CheW-like proteins belong to a family best known for coupling receptors to a kinase in bacterial chemotaxis. The site on this one was largely nonpolar, formed by a long loop, neighbouring strands and the end of the C-terminal helix. The binder was a nanobody, numbered here sequentially along its chain, as is the target.

Target sequence: MAEQCQMHENLSEILQTVKQQDQQEQIIEIEEKFIQLVIILLAEHYYAFYGSAIKEIVTVPEIAYVPGMPDYILGVIYIRGDIESVLDLRRILKLPQNVMTKRSRIIIGEAAELRSGLLVDSVEDVLEIPEDQISASSAILDEDRAGYIRGESSYKGKELIILDIEKIFEKLFGH

Starting nanobody: EVQLVESGGGLVQAGGSLRLSCVASGIPLSGRLNAWYRQPPGNERDWVATILGGQIIYADSVKGRFTVSRDNAKNTLYLQMNSLEPEDTATYYCWDHNSKIWGQGTLVTVSS

Computed backbone of the complex, before any changes:
């Protein structure tokens, strides 16, 4: 069984029929797809975002309170003249509350023209893994978090839950 | 001097629509956090919606019925209210976070 996808490139591609053997075997190249992950901590557990959804990671400046907004919005911050909301991921995921520390970070995410900051306990690593190391999340897990999960993997021998920034923003900001 | 002036309130039957306006003077609204709040008779002021960086966040009670927009050329914030219910009866206030200025409010009364 041969996958004949793209054997038709510049040099060794083609295909085009070495007359001596119309049925020559081709080397099938399988492009290994890598996904960049930003590894974070929330309530002592590892989570990740796709790096493609992250615009930047900043230290936590003074967060300005905005009266009456939902409790999952901590307030707003200013970054180089732009104002950004700051989301409380622990509250959104219904995790135990905690106080900010010097290790806390705000990840500025952007997806489908929606943008906001996400407060995390710390940023632990930025790495790339093969896409096939990301599996679908278990359907019997926490219903409160299932709608925000893109997949699961492993980090340092522990469970790594990969969150979907687009789903988070769509739920909170979308119509 | 900085002012926010709301208008467009009035009496409307349930199921009806109203469009509120908030005209700002002394500050530009563009690029700022602006919000609509409302205070039902005898109750605390409740958050309705916020516009921030081109994004709009709505309270669950108004999502799908109310729409916020901002016209930077007219320096005006709008609240389009559709499918109004008696529970929407309140004085509606415009807010600018940067200046910490409230408008004086415009009364909306929704009759059943």

At the outset, framework residues Y37 and W47 covered the target loop from P67 to P70. CDR1 placed L33 against target V66 and I83, CDR2 stretched from the target's I83–S85 strand to its C-terminus, and CDR3 met target V76 and Y78.

All structures and outcomes here came from computation, and no affinity was measured. Each mutant was built on, and compared with, the best design so far, called the template.

## Mutant 1: T50I and I57R

With T50I and I57R, predicted binding was greatly diminished. In the template, T50 had touched target M69, while I57 rested against target I73 and F173. The mutant could not be placed reliably. A charged arginine may have suited that nonpolar patch poorly, although the larger I50 could also have contributed.

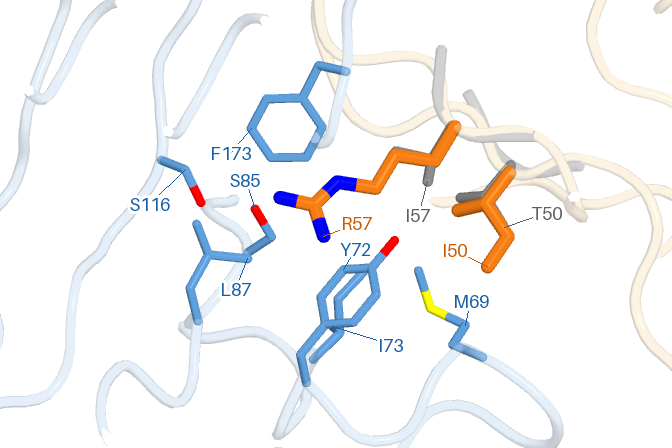
T50I and I57R laid onto the template's pose near target M69, I73 and F173, with old side chains gray, new ones orange and target residues blue. Only one of the repeated predictions is pictured each time, with dashes for its possible hydrogen bonds; only those that persist from model to model count as bonds in the text.

## Mutant 2: L33F

Relative to the template, L33F was predicted to bind far worse. The leucine had fitted against target V66 and I83, and with phenylalanine no dependable binding mode emerged. Both side chains are hydrophobic, which suggested a problem of size or shape.

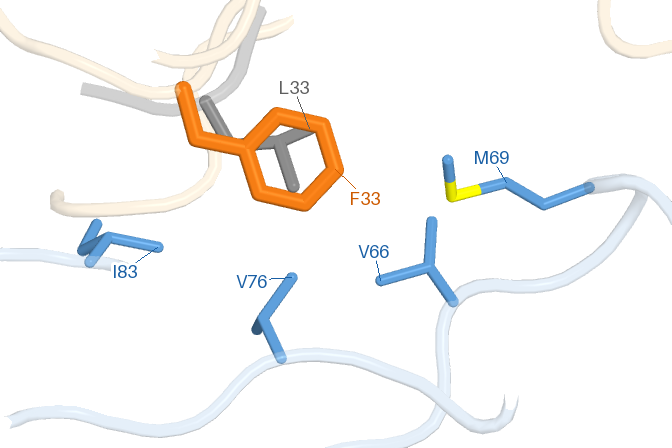
L33F beside target V66, M69, V76 and I83.

## Mutant 3: L33Y and Y58I

The L33Y/Y58I form was expected to grip the target much less tightly. Its orientation was uncertain, so the contacts of L33 with target V66 and I83, and of Y58 with target H175, could not be followed. Given the L33F result, a ring at position 33 was the likelier cause, though Y58I was not tested alone.

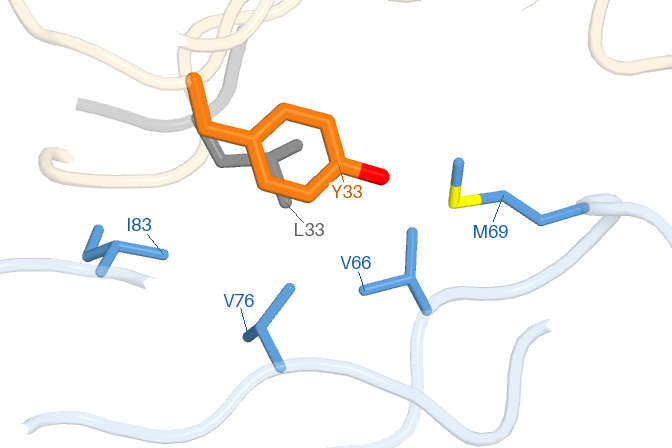
L33Y beside target V66, M69, V76 and I83.

## Mutant 4: G53N and N98Q

Under G53N and N98Q, the modelled interaction was favoured. G53 had made no consistent contact, whereas asparagine lay against target I83 and hydrogen-bonded to its backbone and to target E84. Q98 gave up the hydrogen bond from N98 to target Y78, only grazing that ring, while binder H97 gained one to the backbone of target Y65. The new bonds at the strand plausibly outweighed the loss, but neither substitution was isolated. This mutant became the template.

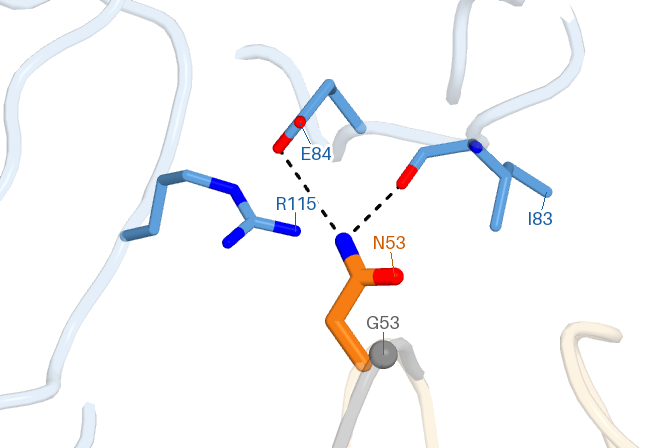
G53N beside target I83, E84 and R115.

## Mutant 5: G31I and W95F

G31I with W95F weakened predicted binding. G31 had brushed target I83 and W95 had lain against target V66 and P67, but neither replacement kept a steady contact. The binder shifted: Y37 lost its hold on target P67 and L33 left target V66. Fresh contacts, from W47 to target V66 and from N53 to target D82 and the I83 backbone, did not compensate. The larger tryptophan may have helped seat the target loop.

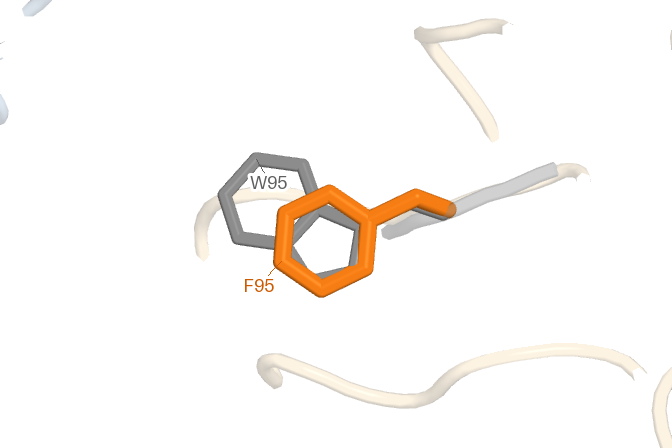
W95F, with the old binder laid onto the new pose and no target residue close enough to be drawn.

## Mutant 6: I57G

Compared with the template, I57G was computed to bind far worse. Isoleucine had bridged target M69, I73 and F173, and without it no reliable complex was modelled. Glycine removes the side chain and loosens the backbone, so the result was consistent with I57 serving as a hydrophobic anchor.

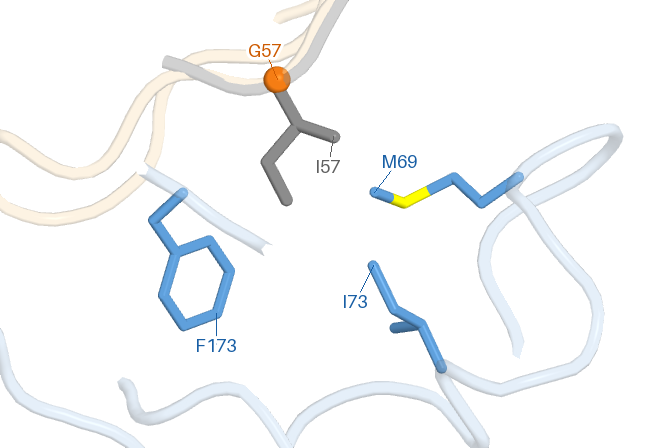
I57G laid onto the template's pose near target M69, I73 and F173.

## Mutant 7: L52H and N53Y

The L52H/N53Y form had a much weaker predicted grip. L52 had lain along target I83 and S85, next to the hydrogen bonds made by N53, and the mutant found no well-defined position. Adjacent rings may have crowded the strand, and tyrosine lacks the amide that had bonded there.

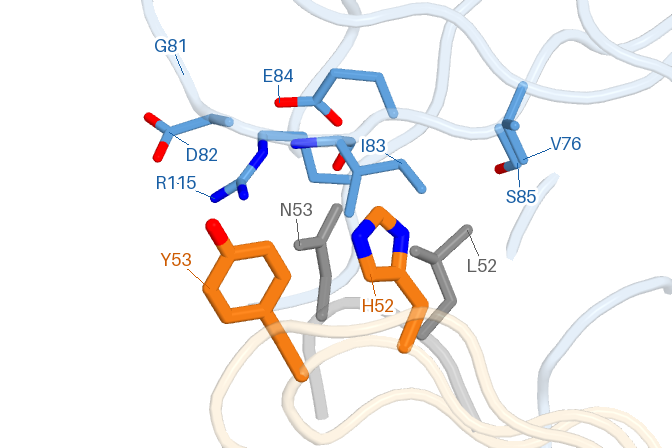
L52H and N53Y laid onto the template's pose near target I83, E84 and S85.

## Mutant 8: H97F

With H97F, the computed interaction was strengthened. Histidine had hydrogen-bonded to the backbone of target Y65; phenylalanine instead nestled among target A64, V66, V76, Y78 and I83. Binder Q98 also reached target I83, while N53 lost its bond to target E84. Burying a nonpolar ring in this hydrophobic pocket was apparently worth more than the lost polar contacts. The substitution was carried forward.

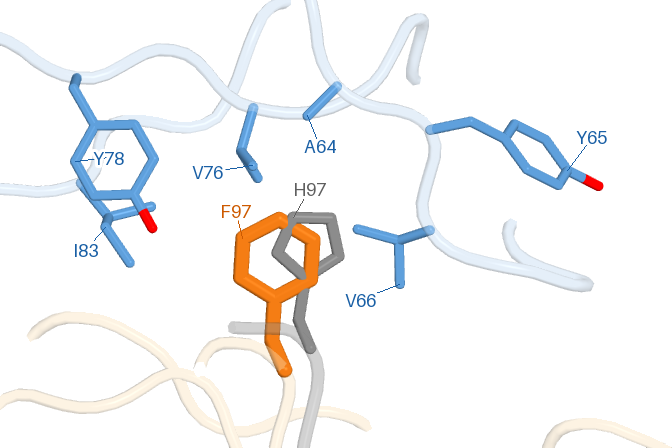
H97F among target A64, Y65, V66, V76, Y78 and I83.

## Mutant 9: L52E and F97R

Predicted binding fell sharply with L52E and F97R, and no trustworthy placement remained. L52 had covered target I83 to S85, and F97 had filled the pocket around target V66 and V76. Either charge could have been costly to bury, and glutamate might also have been repelled by target E84.

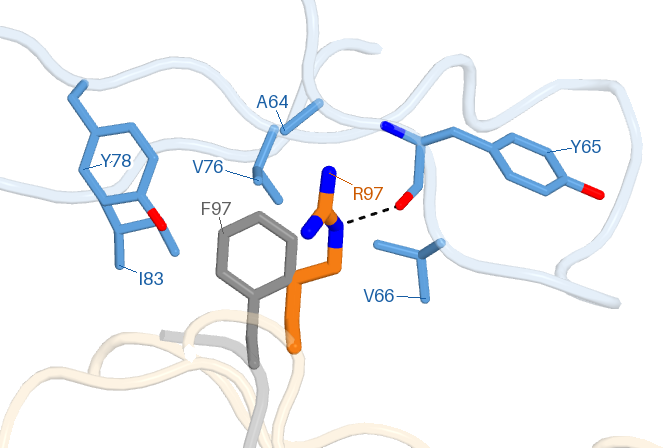
F97R among target A64, V66, V76, Y78 and I83.

## Mutant 10: L52V

L52V was predicted to bind about as well as the template, which was retained. Valine kept the leucine's contact with target I83 but no longer reached target E84 or S85. Binder N53 exchanged its hydrogen bond to the I83 backbone for one to E84. A smaller aliphatic group therefore seemed sufficient here.

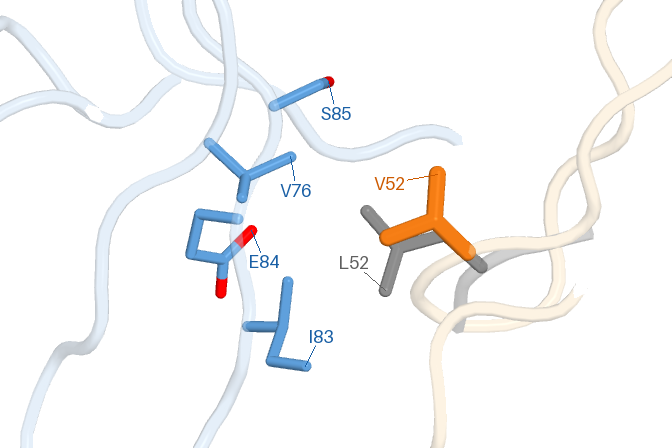
L52V beside target I83, E84 and S85.

## Mutant 11: L52S and Q55L

The L52S/Q55L form was modelled as holding the target less tightly. Serine scarcely reached target I83, where leucine had covered the strand. L55 touched target F173 but lost the glutamine's contact with target L114 and its hydrogen bond to the backbone of target R115, which binder G54 now bonded instead. N53 lost its bond to target I83, and I57 moved from target M69 and I73 to Y72. Either substitution could have unsettled CDR2.

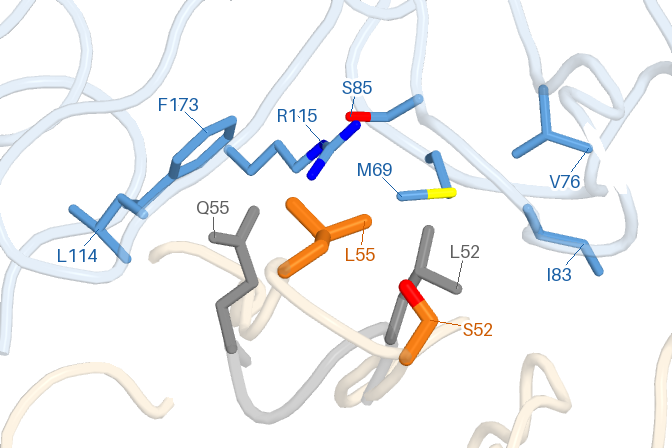
L52S and Q55L near target I83, S85, L114, R115 and F173.

## Mutant 12: Q55N and I56T

Under Q55N and I56T, the predicted interaction improved. The shorter N55 preserved both the contact with target L114 and the bond to the target R115 backbone, and also met target F173. I56 had only skimmed F173, whereas threonine hydrogen-bonded to its backbone. Binder I57 added a contact with target P70. Compact polar groups appeared to suit these exposed backbone atoms, and the pair entered the template together.

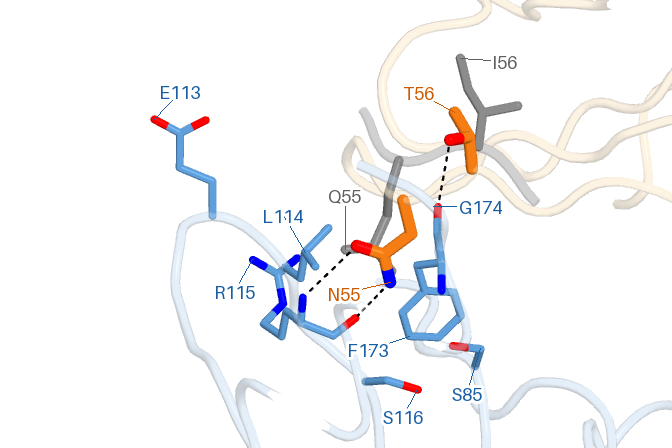
Q55N and I56T near target L114, R115 and F173.

## Mutant 13: L33E

L33E greatly reduced predicted binding. Leucine had rested against target V66, and the glutamate mutant could not be positioned with any certainty. A carboxylate is poorly solvated beside such a nonpolar surface. Together with the aromatic mutants, this suggested that position 33 needed both hydrophobicity and moderate size.

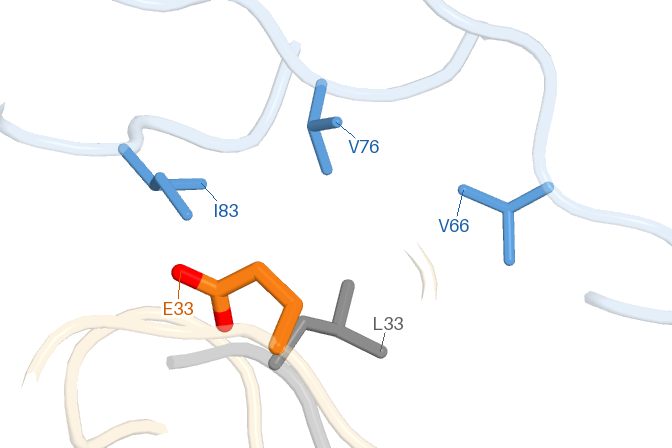
L33E beside target V66, V76 and I83.

## Mutant 14: G31K and Q98D

Against the template, G31K with Q98D was expected to bind about equally well, and neither was kept. Lysine, like glycine, only grazed target I83. Aspartate traded the glutamine's contact with I83 for a hydrogen bond to target Y78. Both positions probably lay at the rim, where charges could remain in water.

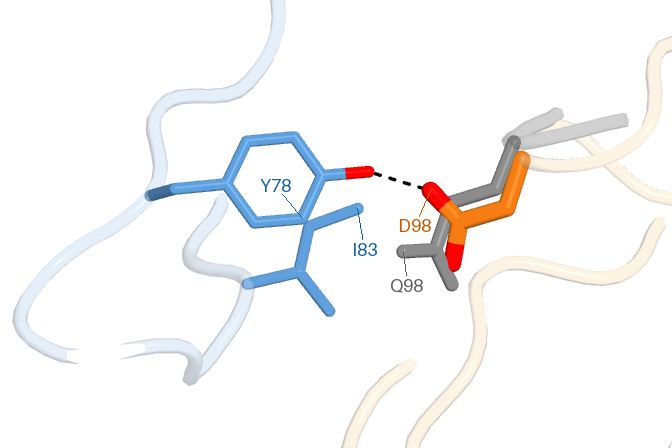
Q98D beside target Y78 and I83.

## Mutant 15: N55S and T56Y

The N55S/T56Y form had a weaker predicted hold on the target. Serine still touched target F173 but lost L114 and the bond to the R115 backbone. Tyrosine lay against target H175 in place of the threonine's bond to the F173 backbone, and binder L52 lost contact with target E84. The missing hydrogen bonds were a plausible cause.

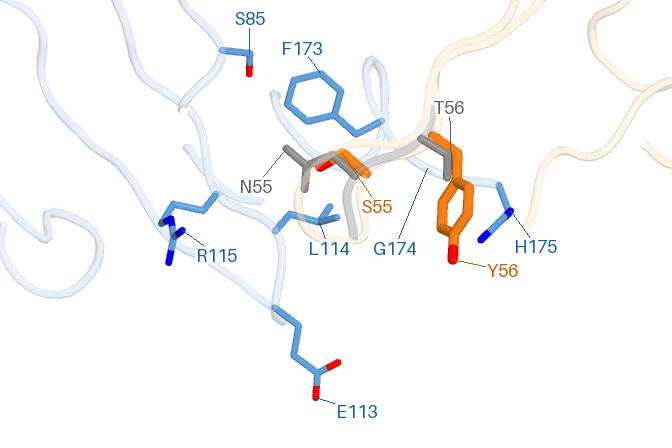
N55S and T56Y near target L114, R115, F173 and H175.

## The resulting design

Mutant 12 was the best overall, combining G53N, Q55N, I56T, H97F and N98Q. It was predicted to bind far better than the starting nanobody, through a confidently modelled interface.

Final sequence: EVQLVESGGGLVQAGGSLRLSCVASGIPLSGRLNAWYRQPPGNERDWVATILNGNTIYADSVKGRFTVSRDNAKNTLYLQMNSLEPEDTATYYCWDFQSKIWGQGTLVTVSS

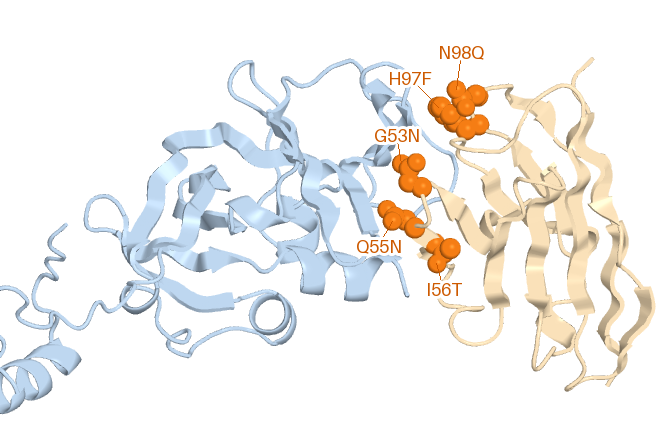
The final complex, with the target pale blue, the binder pale orange and side chains that differ from the start as orange spheres.

## What the target wanted

The predictions favoured a hydrophobic centre. Its main binder residues were phenylalanine at 97, in the pocket of target A64, V66, V76 and Y78; leucine at 33, against target V66; leucine or valine at 52, against target I83; and isoleucine at 57, near target I73. Binder Y37, W47, T50 and W95 held the target loop from V66 to P70.

Around this centre, the models favoured small polar side chains able to reach the target's backbone: N53 at I83, N55 at R115 and T56 at F173. These arrived in paired substitutions, so their individual worth remained uncertain. Binder positions 31 and 98 tolerated lysine and aspartate together.

The clearest changes to avoid, by these predictions, were a ring or a negative charge at 33 and glycine at 57. Paired mutants also argued against charges at 52, 57 or 97, rings at 52 and 53, serine at 52, a smaller ring at 95, and giving up the backbone hydrogen bonds at 55 and 56.